# Minibinder edits against threonylcarbamoyl-AMP synthase

The target is threonylcarbamoyl-AMP synthase from Gammaproteobacteria.

Target sequence: MHGSWRVRQVARVLRAGGVIAYPTEAVWGLGCDPWNEAAVRRLLALKGRPQEKGLILVAADIGQFDFLLHDLPPAWRERLAGSWPGPNTWLVPHRHRLPAWITGRHASVALRVSDHPRVRALCSLAGPLVSTSANPAGHPAARSRLRVEQYFPRRLDAVLGGALGGRRNPSLIRDLASGQVIRPA

Starting minibinder: QKKERKKRRKRREKLLKKYRKQYKKAKKQLKKTGGKSKEAKALKRALDILEIMIGFLEDGWEI

Here is the predicted structure of the unmutated complex.
């Protein structure tokens, strides 16, 4: 493990509008500050992903999403809290509380509170992050730092070293409003 | 490792085909229902979810 100094350095890059790569539970991710339009546009350009498709947000704890969640029905908040931190991604009504470069054309946004130590450390310092697989759209997700560097040579502002979280499969995806499982683990 | 990659790719392709089929069905049904009825609202929500899922899968999905 590369110690807390490197995480602080990468968090500063994020706050400055940088696009980074970092390990997550199953695959490497790309991330940036969701409130920085230029950073999000750069991230989307790296992937070749249209803004209309929307992005995922990841956080260190549920409190970092209070701006979206604080006035939801108590039963909905209990569902979220009971599943997080953990391998659960929820589709949550954003109610126009996020910019269009995050939500795309959708009424819902995908949210996860991660239990991965690197993700938690970054988000604790930098706030919620955009999270998407570290690959150009349509290509296999990166499962190694070498693959990330092959996909994005000299195109990232930082790469946070570390191991993947050891999960073989991506997170479960659920719809918050209905409680339905959309994608099983 | 090659075996696992093929398995993940096949799962992604299967899910994408499934969601695209469901999307077409829901969109056709919405066209028949029309307006701002309770049924139309439910179909619009389902289409929203399916568009999100299709977008993730087209992106390489594994996050």
């Amino acid at each position: 493990m590369h110690g807390s100094w490197r995480v602080r350095q990468v968090a500063r890059v994020l706050r400055a509008g940088g696009v980074i790569a970092y390990p997550t539970e199953a695959v490497w991710g790309l991330g940036c500050d969701p409130w920085n339009e230029a950073a999000v546009r750069r991230l989307l350009a790296l992937k070749g992903r249209p803004q209309e498709k929307g992005l995922i947000l990841v956080a260190a704890d549920i409190g970092q999403f209070d701006f979206l969640l604080h006035d939801l029905p108590p039963a909905w908040r209990e569902r979220l809290a009971g599943s997080w931190p953990g391998p659960n991604t929820w589709l949550v009504p954003h109610r126009h509380r996020l910019p269009a470069w995050i939500t795309g054309r959708h009424a819902s946004v995908a949210l996860r509170v991660s239990d991965h130590p690197r993700v938690r450390a970054l988000c604790s310092l930098a706030g919620p992050l955009v999270s998407t697989s570290a690959n150009p759209a349509g290509h296999p997700a990166a499962r190694s730092r070498l693959r990330v560097e092959q996909y994005f040579p000299r195109r990232l502002d930082a790469v946070l070293g570390g191991a993947l979280g050891g999960r073989r499969n991506p997170s479960l995806i659920r719809d918050l409003a209905s409680g339905q499982v959309i994608r099983p683990a | 490792q090659k075996k696992e990659r093929k398995k993940r790719r096949k799962r992604r392709e299967k899910l994408l085909k499934k969601y695209r089929k469901q999307y077409k069905k829901a969109k056709k049904q919405l066209k028949k229902t029309g307006g701002k009825s309770k049924e139309a609202k439910a179909l619009k929500r389902a289409l929203d979810i399916l568009e999100i899922m299709i977008g993730f899968l087209e992106d390489g999905w594994e996050i």

All structures and effects on binding described here are computed predictions, not laboratory measurements.

## The second helix and its contacts

Step 1 introduces p.Arg5Asp and p.Met53Val, for a predicted gain. Binder position 5, in the first helix, makes no stable contact before or after. In the second helix, Val53 keeps methionine's hydrophobic packing against target Ile173 and Ile182 but no longer reaches Arg183. These contacts do not explain the gain. Both edits enter the parent, the best design so far.

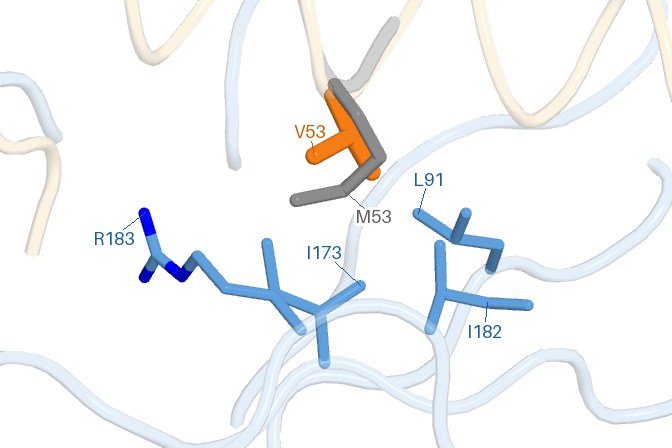
The p.Met53Val site near target Ile173, Ile182 and Arg183, with the old side chain gray, the new one orange and target residues blue. The close-ups each come from a single predicted structure, whose polar contacts are dashed; the text follows the consensus of the predictions, so the two can differ.

Step 2 combines p.Gly55Tyr and p.Gly60Gln and is predicted to bind worse. Tyr55 contacts target Lys53, Arg105 and His106 but gives up glycine's backbone hydrogen bond to Arg49. Gln60, in the terminal loop, bonds to the backbone of target Gly138. Binder Asp59 loses its salt bridge to target Lys47, so the added bulk may disturb its surroundings. The parent stays.

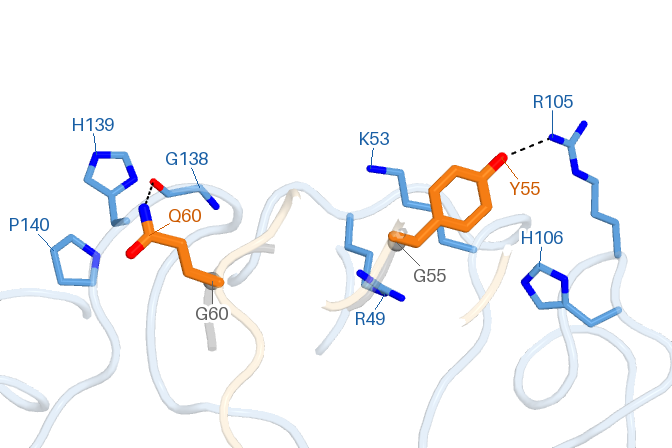
The p.Gly55Tyr and p.Gly60Gln sites with target Arg49, Lys53, Arg105, His106 and Gly138.

In step 3, p.Val53Ala with p.Asp59Tyr gives a predicted loss and is dropped. Ala53 no longer reaches target Ile173. Asp59 forms salt bridges with target Lys47 and Arg49 and hydrogen bonds with Thr132, Asn135 and Gly138, whereas tyrosine only rests against Pro50 and Lys53. Removing a negative charge from this basic patch is the likelier cost.

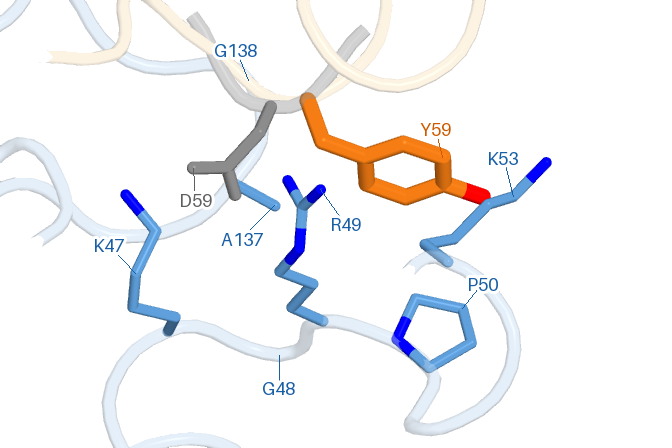
The p.Asp59Tyr site with target Lys47, Arg49, Pro50 and Lys53.

Step 4, p.Asp48Tyr with p.Glu62Asp, is predicted to be severely damaging. Tyr48 retains hydrogen bonds to the backbone of target Ala107 and Ser108 but loses aspartate's bond to His106. The shorter Asp62 exchanges links to target Arg49, Thr132, Ser133 and Arg183 for a salt bridge with Arg143. Either change could be responsible, and neither is kept.

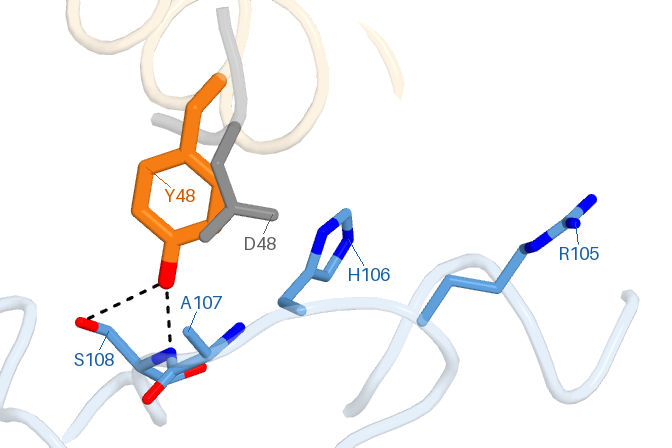
The p.Asp48Tyr site with target His106, Ala107 and Ser108.

## The terminal loop and first helix

The edits of step 5, p.Arg8Lys and p.Trp61Met, are predicted to be tolerated. Lys8 remains near the like-charged target Arg143 and hydrogen-bonds to Arg168 and Asn169. Met61 trades tryptophan's contact with target Pro170 for Arg49, Ile56 and Thr132, plus a backbone bond to Arg183. The aromatic ring appears dispensable, but without a gain the parent stands.

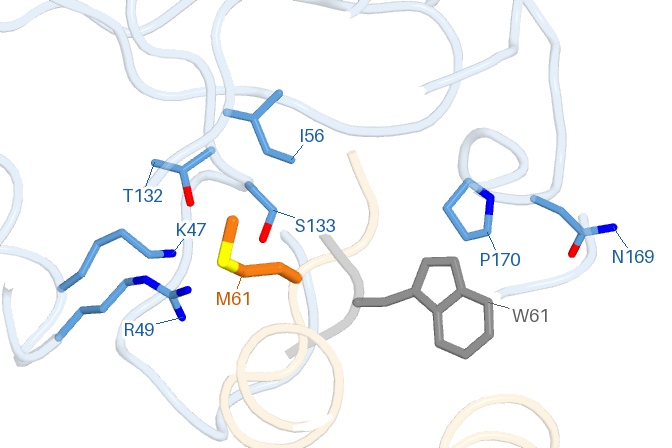
The p.Trp61Met site with target Arg49, Ile56, Thr132 and Pro170.

Step 6 pairs p.Glu4Lys with p.Ile63Leu, and predicted binding is essentially unchanged. Glu4 only grazes target Arg168, and Lys4 finds no lasting partner. Leu63, similar in size and hydrophobicity to isoleucine, keeps the packing against target Val27, Ser131 and Thr132 and adds Ser133. Neither edit is adopted.

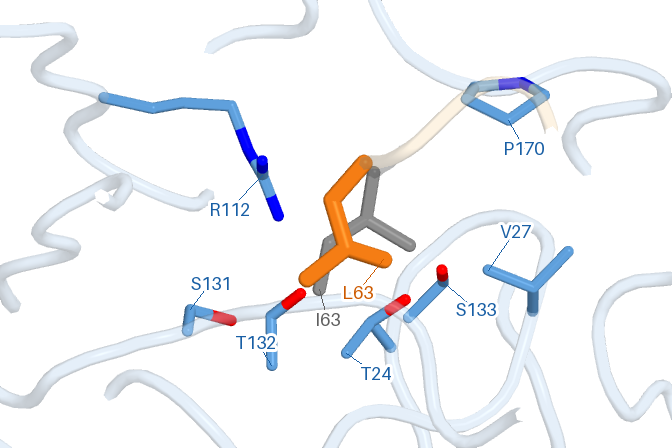
The p.Ile63Leu site with target Val27, Ser131, Thr132 and Ser133.

## Acidic residues along the interface

Step 7 brings p.Asp5Ile and p.Asp48Glu, a predicted loss that leaves the parent in place. Ile5 picks up a contact with target Pro140. Glu48 preserves the charge and the bonds to the target backbone but, like tyrosine, loses the hydrogen bond to His106. Binder Ile52 also parts from target Ser108. This site may need aspartate's short reach as well as its charge.

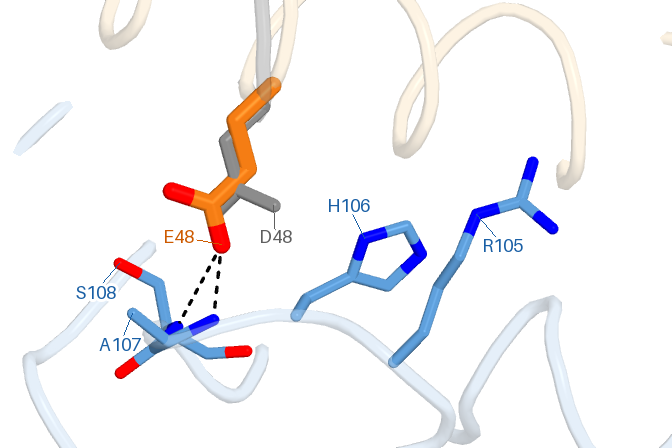
The p.Asp48Glu site with target His106, Ala107 and Ser108.

With p.Arg8Lys and p.Asp59Glu, step 8 is predicted to bind worse and is discarded. Lys8 again bonds to the backbone of target Arg168. Glu59 retains only target Arg49 from aspartate's network. Since Lys8 is tolerated in step 5, the extra methylene at position 59 is the more probable cause.

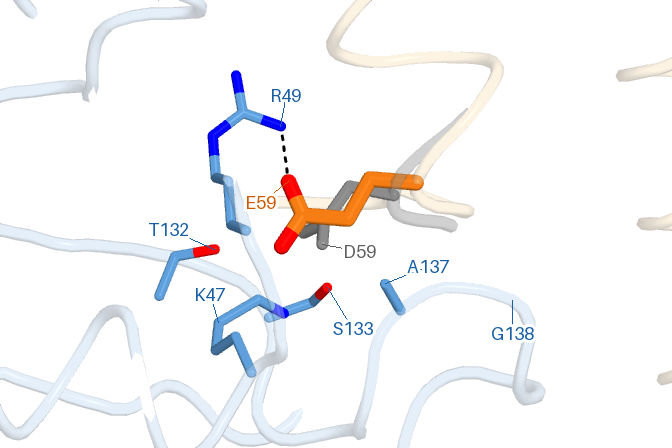
The p.Asp59Glu site with target Lys47, Arg49, Thr132 and Gly138.

In step 9, p.Glu58Arg and p.Asp59Asn are predicted to be damaging. Arg58 replaces a salt bridge to target Lys53 with one to Glu52 and sits near the positive Arg49. Asn59 makes other hydrogen bonds but, being neutral, cannot keep the salt bridges to target Lys47 and Arg49. This basic surface seems to prefer acidic partners, and the parent is retained.

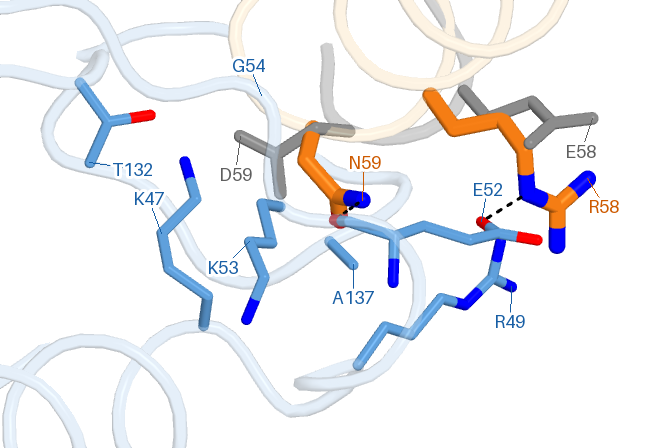
The p.Glu58Arg and p.Asp59Asn sites with target Lys47, Arg49, Glu52 and Lys53.

## Around target Thr132 and Ile182

Step 10 makes p.Lys7Arg and p.Trp61Glu, which are predicted to be advantageous and become part of the parent. Arg7 approaches the like-charged target Arg168, where lysine has no stable contact. Glu61 leaves target Pro170, lies against Ile56 and hydrogen-bonds to Thr132 and the Ser133 backbone. Met61 reaches a similar spot in step 5 without a gain, suggesting that these polar bonds matter, although Arg7 may contribute.

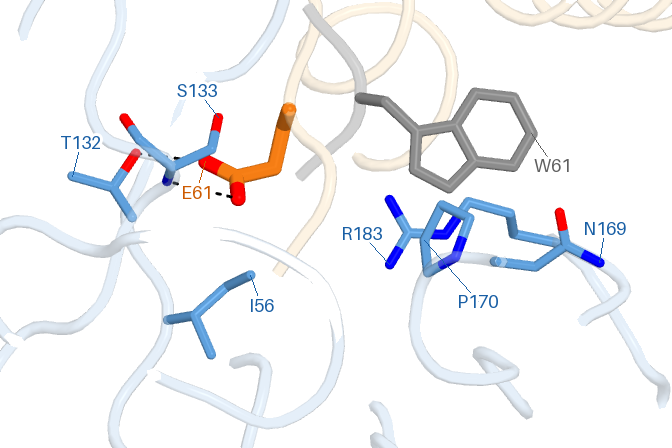
The p.Trp61Glu site with target Ile56, Thr132, Ser133 and Pro170.

Step 11, p.Val53Ser with p.Ile63Met, is predicted to be neutral, so the parent stays. Ser53 still touches target Ile182 and adds a hydrogen bond to its backbone. Met63 keeps most of isoleucine's packing, including target Thr24, Ile56 and Thr132. Position 53 apparently need not be hydrophobic, while position 63 accepts different nonpolar shapes.

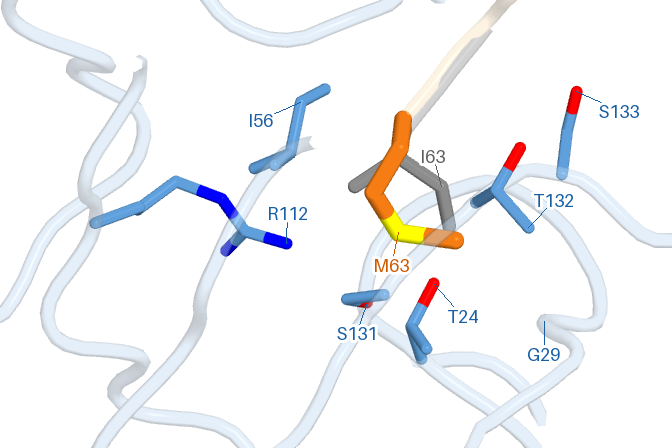
The p.Ile63Met site with target Thr24, Ile56, Ser131 and Thr132.

A predicted loss follows p.Glu51Lys and p.Glu61Ala in step 12. Lys51 lies against target His106 but forfeits the salt bridge to Arg105. Ala61 cannot supply glutamate's side-chain hydrogen bonds and only brushes target Thr132 and Ser133. Each edit removes a well-paired carboxylate, and neither is carried forward.

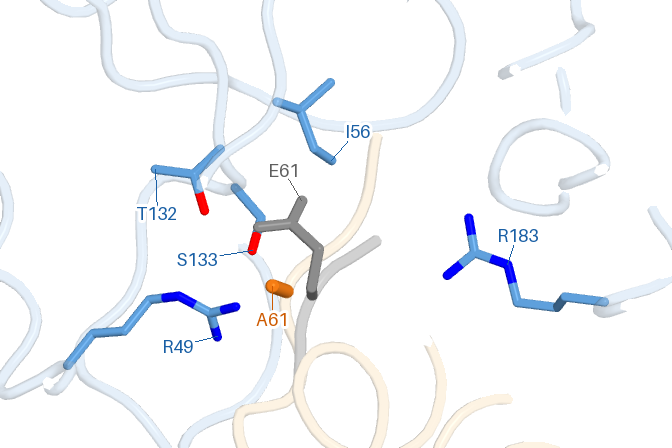
The p.Glu61Ala site with target Ile56, Thr132 and Ser133.

Step 13 applies p.Tyr19Trp and p.Asp48Val, for a large predicted loss. Trp19, in the first helix, touches target Ile182 and Arg183 but lacks tyrosine's hydrogen bond to the Ile182 backbone. Val48 has no stable target contact. The binder shifts position, and its Glu4 and Arg8 lose their links to target Arg168. Loss of the Asp48 anchor is a plausible cause, and the parent is unchanged.

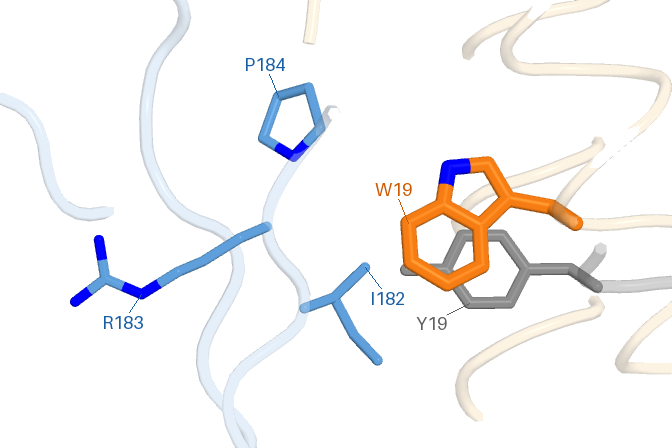
The p.Tyr19Trp site with target Ile182, Arg183 and Pro184.

Step 14 introduces p.Tyr19Asn and p.Ile49Ser and is predicted to bind better. Asn19 only skims target Ile182, so tyrosine's hydrogen bond appears expendable. Ser49 gives up packing against target Leu91 and Ile182 but hydrogen-bonds to Asp175, a carboxylate that should suit a hydroxyl better than a hydrocarbon. Binder Asp48 also gains a bond to the backbone of target Ser108. Both edits join the parent, with their separate effects unresolved.

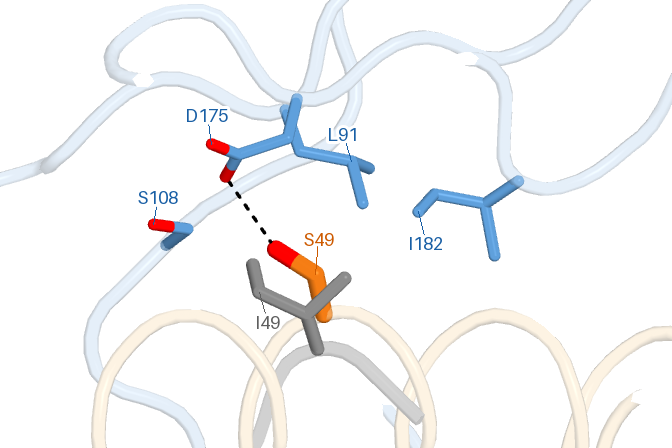
The p.Ile49Ser site with target Leu91, Asp175 and Ile182.

In step 15, p.Asp5Glu and p.Glu61Asp are predicted to be tolerated, without displacing the parent. Glu5 stays against target Pro140 and switches its salt bridge from Arg143 to Arg147. Asp61 loses contact with target Ile56 but keeps the hydrogen bonds to Thr132 and Ser133, suggesting that either acid serves here.

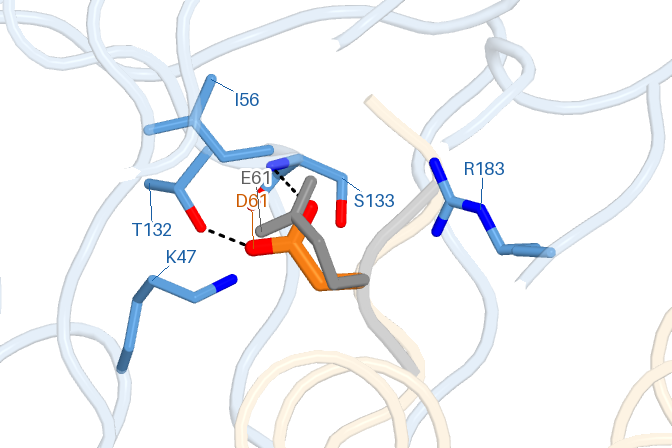
The p.Glu61Asp site with target Ile56, Thr132 and Ser133.

## The resulting interface

The best design comes from step 14 and carries p.Arg5Asp, p.Lys7Arg, p.Tyr19Asn, p.Ile49Ser, p.Met53Val and p.Trp61Glu. It is predicted to bind far better than the starting design, with a confidently modelled interface.

Final minibinder: QKKEDKRRRKRREKLLKKNRKQYKKAKKQLKKTGGKSKEAKALKRALDSLEIVIGFLEDGEEI

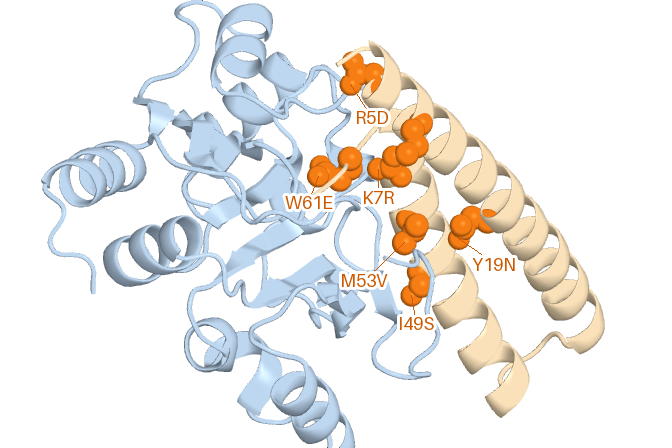
The final complex, with the target pale blue, the binder pale orange and side chains that differ from the start as orange spheres.

Because edits come in pairs, preferences at single positions are inferences. The predictions most consistently favor aspartate at binder position 48, against target His106 to Ser108, and at position 59, beside target Arg49. Every design replacing either one fares worse, even with glutamate. They also favor an acid at position 61 to hydrogen-bond with target Thr132 and Ser133, and glutamates at 51 and 58 facing target Arg105 and Lys53.

Among uncharged residues, the predictions favor serine at binder position 49 beside target Asp175, a compact valine or serine at 53, and isoleucine, leucine or methionine at 63. Binder Ile52 and Phe56, never edited, provide hydrophobic packing near target Leu91 and Ile173. The first helix appears more permissive, with no need for an aromatic ring at 19. The changes to avoid are those that enlarge or neutralize Asp48 or Asp59, reverse the charge at 51 or 58, shorten Glu62, or add bulk at Gly55 and Gly60.